Side-chain swaps in a nanobody designed against a fungal SCP2 domain

The target was an SCP2 domain-containing protein from Cordycipitaceae: MSVSNEKIPASQLFDVINEQLSENPDEVRDAIKKGNGIFAFTIKGNSGVTDSWHVDLKSTGRVGKGIGEKPSVTVVLDEDNFTKLFLGQANPQNLFMTGKLKIKGNLMKAMALQPILQVIRVKAKL

The starting binder was a nanobody, numbered sequentially along its chain: QVKLQQSGGGLVQPGGSLRLSCAASESNYRFIIWGWYRQAPGNQRELVATILDGGSTTYADSVKGRFTISRDNAKNTVYLQMNNLEPGDTAVYYCNLLALDPRGRLADYWGQGTQVTVSS

Co-folded model of the target and the binder:
């Protein structure tokens, strides 16, 4: 079942994350080990709509709508920067220092987003 | 598996324009993000532009207002229109596709690269 918001095109990446977690149990175990927490995302769409999702890397290994129950960290960023982050083309520390990413909660968990997203992706080399 | 075929590079004078093309060989993959990257000699590969399945675009600051990414879904092709080219745009340009294969595996696929040279 899709969790994306059609008014925020980049939110389709949460469906992709969820599919990768469900189809790749070894990656799920590694992601839970590395993340050990619930990571919430509040995304500001280019359309002006804001919405939230969470990635549960503590128990379920799944994506859900909304910020979840007692997230370890909530990050707030626009959908362009979320896309760059997902692609490995931005890092959380730089986004935070430049004001493009806001953090509520555990700062150290937010800084671990880049390696966690890498674990979720299939690492194909040409 | 999907293969990406690039075309459209070349030599151009400063201020000139080029259009790069990249066509995918398969349509049974679920295309998530198309991207253009570039690599100049001695530098790391850098992101130039992306376009999501829904049409949302993102650009590197250095190319905003000069480059436009677009796609033709009927031809499974992404384009990079490059205007007002500068010598600093000289690089090998790579097409990238982030896609789900028919088994649901997410992976990056890369084109062969095409040289763009901006020189007087």
């Amino acid at each position: 079942m899709s969790v994306s918001n059609e008014k925020i095109p980049a939110s389709q990446l949460f469906d992709v994350i969820n599919e990768q977690l469900s189809e790749n149990p070894d990656e799920v175990r590694d992601a839970i080990k590395k993340g050990n927490g619930i990571f919430a995302f509040t995304i500001k769409g280019n359309s002006g709509v804001t919405d939230s999702w969470h990635v549960d890397l503590k128990s379920t290994g799944r994506v859900g709508k909304g910020i979840g129950e007692k997230p370890s960290v909530t990050v707030v960023l626009d959908e362009d920067n979320f896309t760059k982050l997902f692609l490995g083309q931005a890092n959380p520390q730089n986004l935070f220092m430049t004001g493009k990413l806001k953090i509520k909660g555990n700062l150290m968990k937010a800084m671990a987003l880049q390696p966690i997203l890498q674990v979720i992706r299939v690492k194909a080399k040409l | 598996q999907v293969k990406l075929q690039q075309s459209g590079g070349g030599l151009v004078q400063p201020g000139g324009s080029l259009r790069l093309s990249c066509a995918a060989s398969e349509s049974n993959y679920r295309f998530i993000i198309w991207g253009w990257y570039r690599q100049a000699p001695g530098n790391q590969r850098e992101l130039v532009a992306t376009i999501l399945d829904g049409g949302s675009t993102t650009y590197a600051d250095s190319v905003k207002g000069r480059f436009t990414i677009s796609r033709d879904n009927a031809k499974n092709t992404v384009y990079l229109q490059m205007n007002n080219l500068e010598p600093g745009d000289t690089a090998v340009y790579y097409c990238n596709l982030l896609a789900l294969d028919p088994r649901g595996r997410l992976a990056d696929y890369w084109g062969q690269g095409t040289q763009v040279t901006v020189s007087s």

All structures and effects on binding described here were computed, not measured.

The first mutant carried I32Y in the binder's CDR1, and predicted binding fell sharply from that of the starting design. I32 had rested against V16 on a target helix, whereas with tyrosine no reliable pose was found. The larger ring may not have fitted the space beside V16, although there was no complex in which to check this. The starting design remained the current lead.

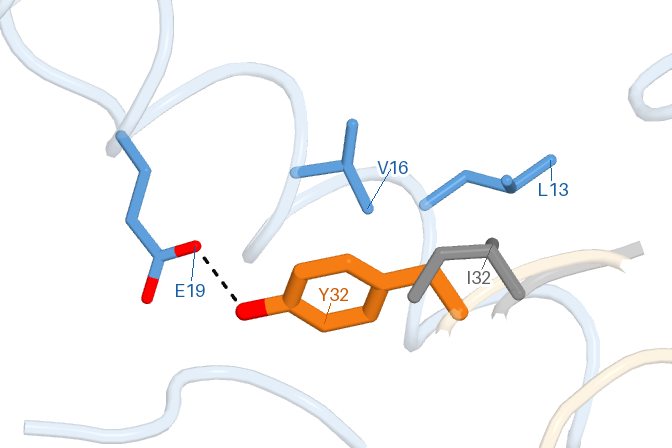
I32Y near target L13, V16 and E19, with the old side chain in gray, the new one in orange and target residues in blue. Throughout, dashed lines are the polar contacts of just the one model drawn; a bond that most other predictions lack is treated as absent in the text.

The complex formed with A107R, in CDR3, was predicted to be tighter than with the current lead. The alanine had only grazed target V122 and A124, and the arginine likewise only grazed target K125. Nearby, binder L106 gained a backbone hydrogen bond to target Q20, while binder D108 lost its salt bridge with target R121. The benefit may have come from an adjustment of the loop, since the arginine itself did little at the interface. This mutant became the current lead.

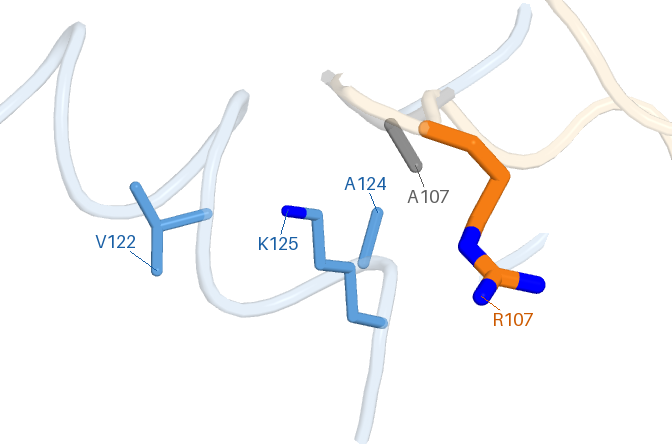
A107R beside target V122, A124 and K125.

The swap A99S, also in CDR3, kept predicted affinity about the same. Neither alanine nor serine made lasting contact with the target, so the added hydroxyl apparently had nothing to offer or disturb there. It was not retained.

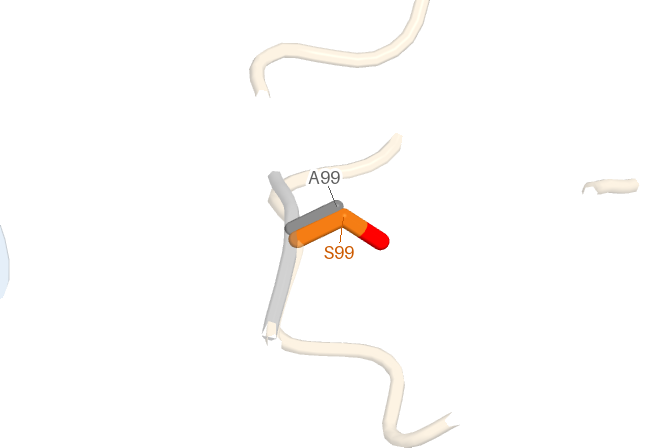
A99S, with no target residue near enough to be drawn.

The G104I mutant's predicted affinity for the target increased. The CDR3 glycine had supplied only a backbone hydrogen bond to target Q20. Isoleucine kept this bond and also lay against E19 and E23 on the same helix. Glutamates are charged at their tips, but their methylene stems can support a nonpolar neighbour, which plausibly explained the gain. Binder L106 also exchanged its bond to Q20 for a main-chain hydrogen bond with target V122, and the salt bridge from binder D108 to target R121 returned. The current lead now carried G104I/A107R.

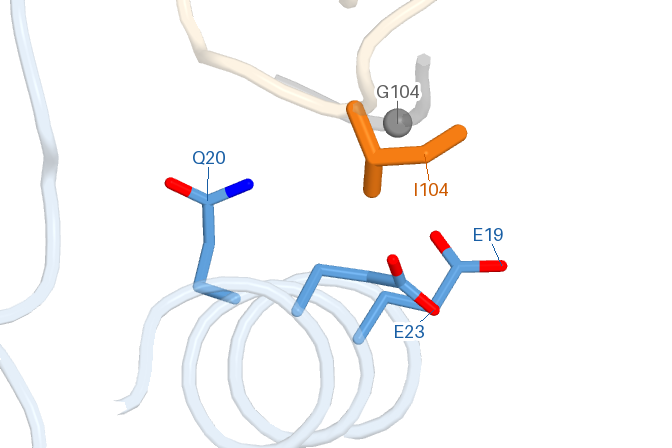
G104I with target E19, Q20 and E23.

When N28I was introduced into CDR1, the prediction was impaired binding. Neither side chain engaged the target steadily, so any effect was probably indirect. Binder L52 gained contact with target P9, but in CDR3, I104 lost target E19, and R105 and L106 both lost their hold on target V122. The contacts did not reveal how a CDR1 swap produced these changes, and N28 was kept.

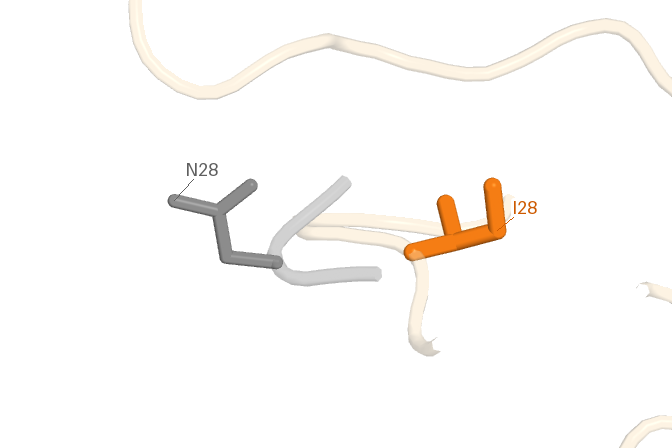
N28I, with the earlier binder overlaid on the mutant's pose and no target residue within drawing range.

With I104Q, binding would probably be severely compromised relative to the current lead. Glutamine preserved the backbone hydrogen bond to target Q20 but gave up the contacts with E19 and E23, and binder L106 lost its main-chain bond with target V122. Since isoleucine outperformed both glycine and glutamine, this CDR3 position appeared to reward a branched, nonpolar side chain, for which a flexible polar one of similar size was no substitute. I104 stayed.

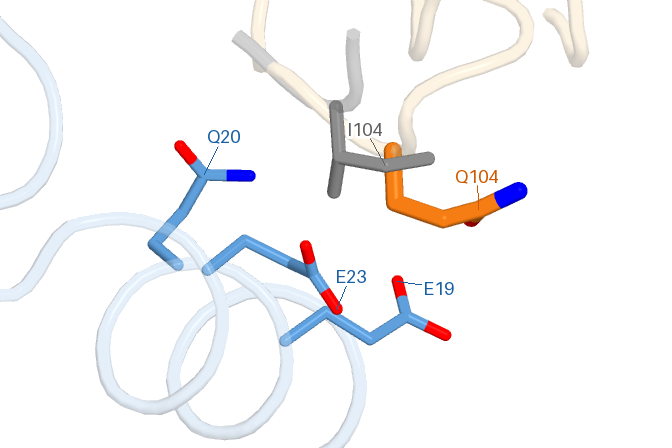
I104Q alongside target E19, Q20 and E23.

R30N in CDR1 sent predicted binding far below that of the current lead. The arginine had formed a salt bridge with target E19. Asparagine, shorter and neutral, could not reproduce it, and the binder adopted a different pose in which N30 merely brushed target Q89. The charge pair thus seemed to help set the binder's orientation, and the swap was discarded.

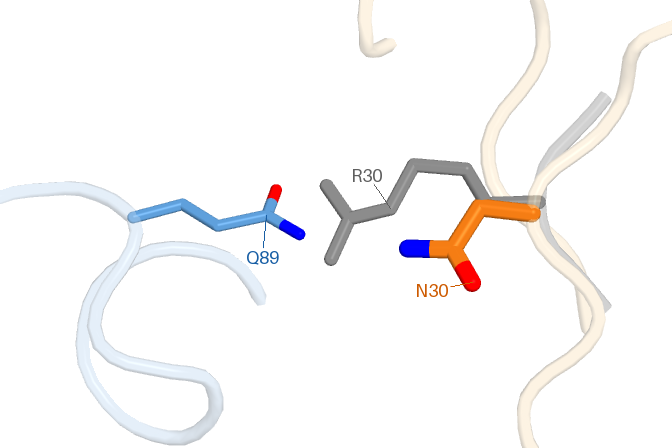
R30N and target Q89, with the earlier binder superimposed on the mutant's pose.

The complex with the binder bearing S56G, in CDR2, was computed to be tighter than with the current lead. Serine had sat against target P9, which glycine scarcely reached. In exchange, binder L52 gained contacts with target P9 and L13, and binder G54 formed a backbone hydrogen bond to target Q12. Removing the side chain probably let the loop settle closer to the helix, whether by freeing space or by permitting a new backbone conformation. The current lead became S56G/G104I/A107R.

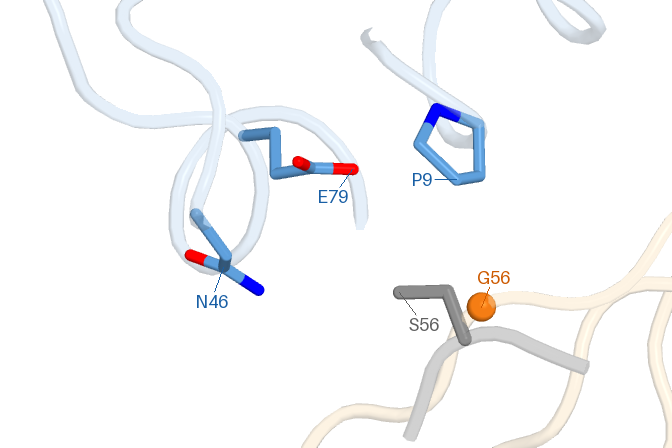
S56G among target P9, N46 and E79.

The CDR3 swap R103Y left predicted affinity essentially unchanged. Arginine had made only glancing contact with target N24, and tyrosine found no stable partner, suggesting that this side chain mattered little. Binder L106 picked up target A124 but lost its main-chain bond with V122, and binder I104 lost target E19, all without a clear net effect. The current lead stood.

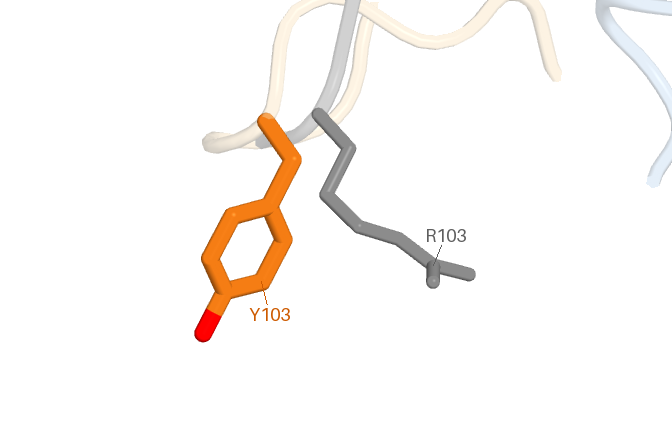
R103Y, with no target residue close enough to appear.

The G54K mutant's modelled affinity was maintained. In CDR2, lysine retained the glycine's backbone hydrogen bond to target Q12 and added side-chain contact with the same residue. Meanwhile, binder I104 again lost target E19, and binder L106 its main-chain bond with target V122. Position 54 seemed to have room for a long side chain, but there was no overall advantage, and glycine was kept.

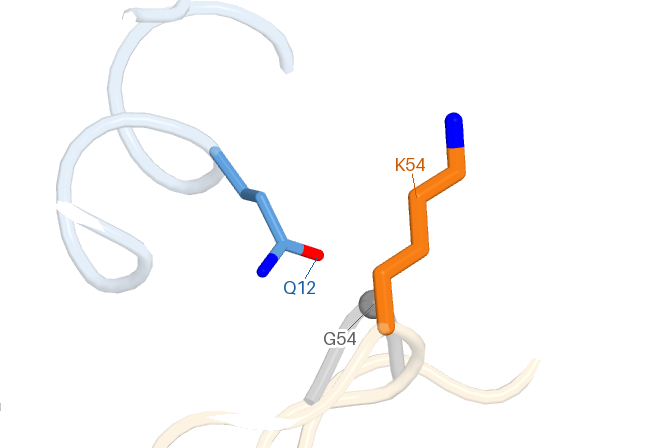
G54K next to target Q12.

When G56W was introduced, the computed verdict was weaker binding. Where glycine had just skimmed target P9, tryptophan spread across P9, A10, E79 and T83. However, binder L52 lost target P9 and A10, and binder G54 lost its hydrogen bond to target Q12. The indole probably held the rest of CDR2 away from the helix, a reading consistent with glycine also having outperformed serine. Broader contact by one residue did not make a better interface, and G56 remained.

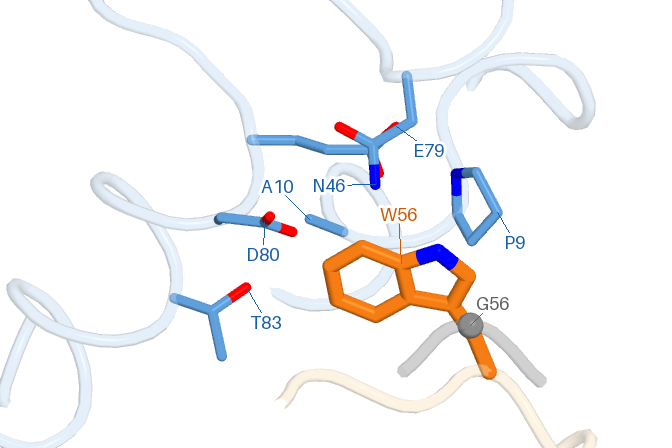
G56W with target P9, A10, N46, E79, D80 and T83.

With L106I in CDR3, binding would probably be much as it was in the current lead. Leucine had lain against target Q20 and R121 and shared a main-chain hydrogen bond with V122. Isoleucine preserved these interactions, reached target K123 and added a main-chain bond with A124, while binder R105 also met K123. The site appeared to accept either aliphatic isomer, but the added contacts brought no clear gain and the swap was not carried forward.

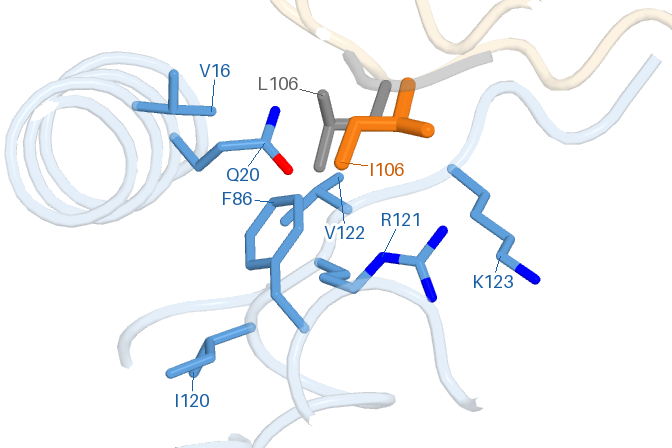
L106I amid target V16, Q20, F86, I120, R121, V122 and K123.

G55S in CDR2 left predicted binding level with the current lead. The glycine's backbone hydrogen bond to target Q12 disappeared, as did that of binder G54, and the serine lay only at the fringe of target P9 and Q12. These bonds therefore seemed dispensable, which suggested that the earlier benefit of S56G owed more to the seating of binder L52. The current lead was unchanged.

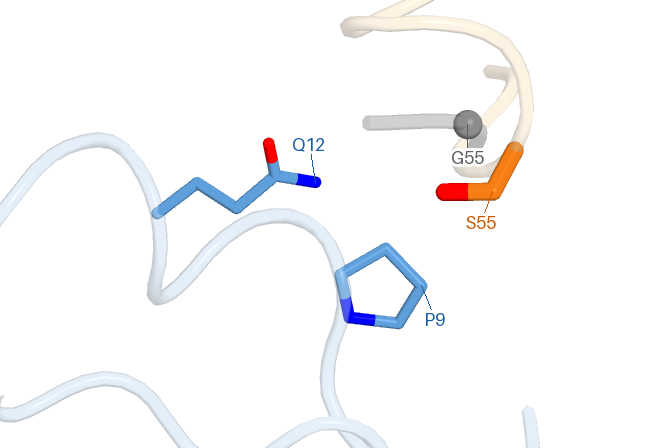
G55S near target P9 and Q12.

The complex formed with L106K was predicted to be looser than with the current lead. Lysine kept none of the leucine's interactions with target Q20, R121 and V122, and the pose shifted. Binder R30 switched its salt bridge from target E19 to D15, and binder I33 came away from target L13 and F86. New contacts from binder D53 to target Q12 and from binder T58 to target K84 did not compensate. A positive charge was probably unwelcome beside target R121, in a site that had accommodated both leucine and isoleucine. L106 was retained.

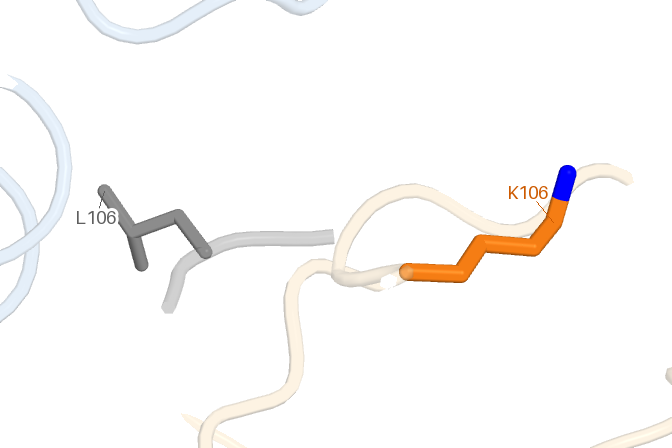
L106K, with the earlier binder laid over the mutant's pose and no target residue near enough to be shown.

The swap L52N in CDR2 lowered predicted affinity markedly. Leucine had covered a nonpolar patch formed by target P9, A10 and L13. With asparagine the binder took up another pose, leaving N52 only loosely near target V16, E19 and A124. A polar amide is poorly suited to burial against such a patch, so the swap probably removed a hydrophobic anchor. It was rejected.

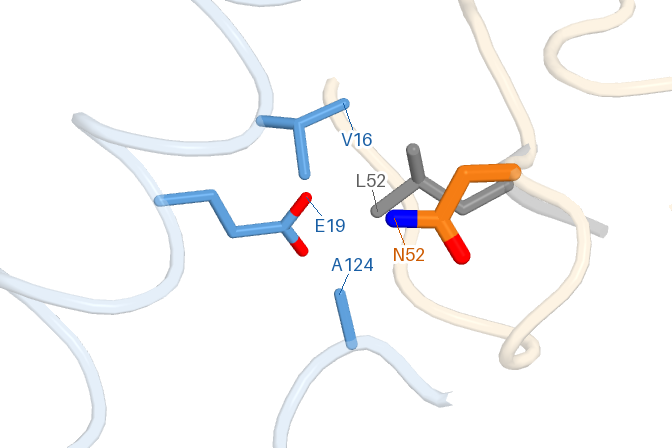
L52N with target V16, E19 and A124, the earlier binder being superimposed on the mutant's pose.

The R105Y mutant's computed affinity decreased. The CDR3 arginine had formed a salt bridge with target E27 while leaning on V122. Tyrosine kept the V122 contact but could not pair charges with E27, and binder L106 lost its main-chain bond with V122. Because that bond had also vanished in R103Y and G54K without evident cost, the missing salt bridge was the likelier cause. R105 stayed in the current lead.

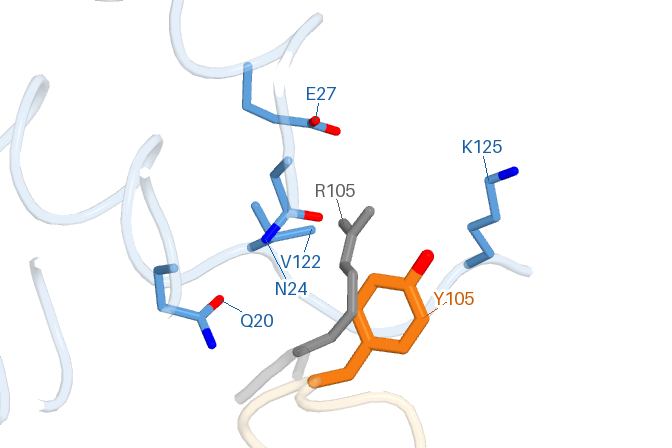
R105Y with target Q20, N24, E27, V122 and K125.

When I33T was introduced into CDR1, the prediction was a severe impairment of binding. Isoleucine had nestled among target L13, F86 and L87, and with threonine no dependable pose emerged. Threonine is also β-branched, but it is smaller and carries a hydroxyl, so it probably could not complete this hydrophobic cluster. The swap was not adopted.

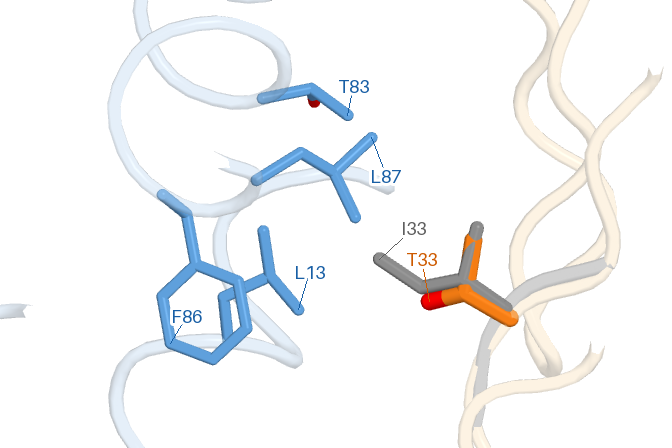
I33T with target L13, T83, F86 and L87, the mutant being laid onto the earlier design's pose.

The best design overall was S56G/G104I/A107R, which had a confidently modelled interface and was predicted to bind far better than the starting nanobody. Its sequence was: QVKLQQSGGGLVQPGGSLRLSCAASESNYRFIIWGWYRQAPGNQRELVATILDGGGTTYADSVKGRFTISRDNAKNTVYLQMNNLEPGDTAVYYCNLLALDPRIRLRDYWGQGTQVTVSS

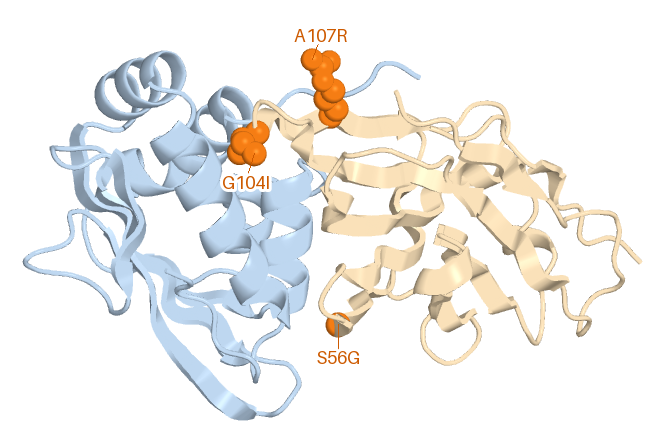
The whole final complex, with the target in pale blue, the binder in pale orange and the side chains that differ from the start as orange spheres.

Taken together, the predictions favored aliphatic binder side chains over the target's nonpolar helical surface: I33 against L13, F86 and L87, L52 against P9, A10 and L13, and I32 against V16. In CDR3, they favored isoleucine at 104, against target E19 and E23, and leucine or isoleucine at 106, beside target Q20 and R121. Binder arginines at 30 and 105 supplied the charge partners for target E19 and E27. Glycine was preferred at binder position 56, apparently because it let L52 seat fully, and arginine at 107 helped for less clear reasons. Contacts from binder Y37 and L47 to target Q89, L98 to F86, L100 to V16, T58 to D80 and D108 to R121 were also present, but these binder positions were never varied.

The swaps tried at binder positions 54, 55, 99 and 103 made little predicted difference. What the predictions argued against was a polar or charged side chain at 33, 52, 104 or 106, a large aromatic ring at 32 or 56, isoleucine in place of N28, and the loss of the positive charge at 30 or 105.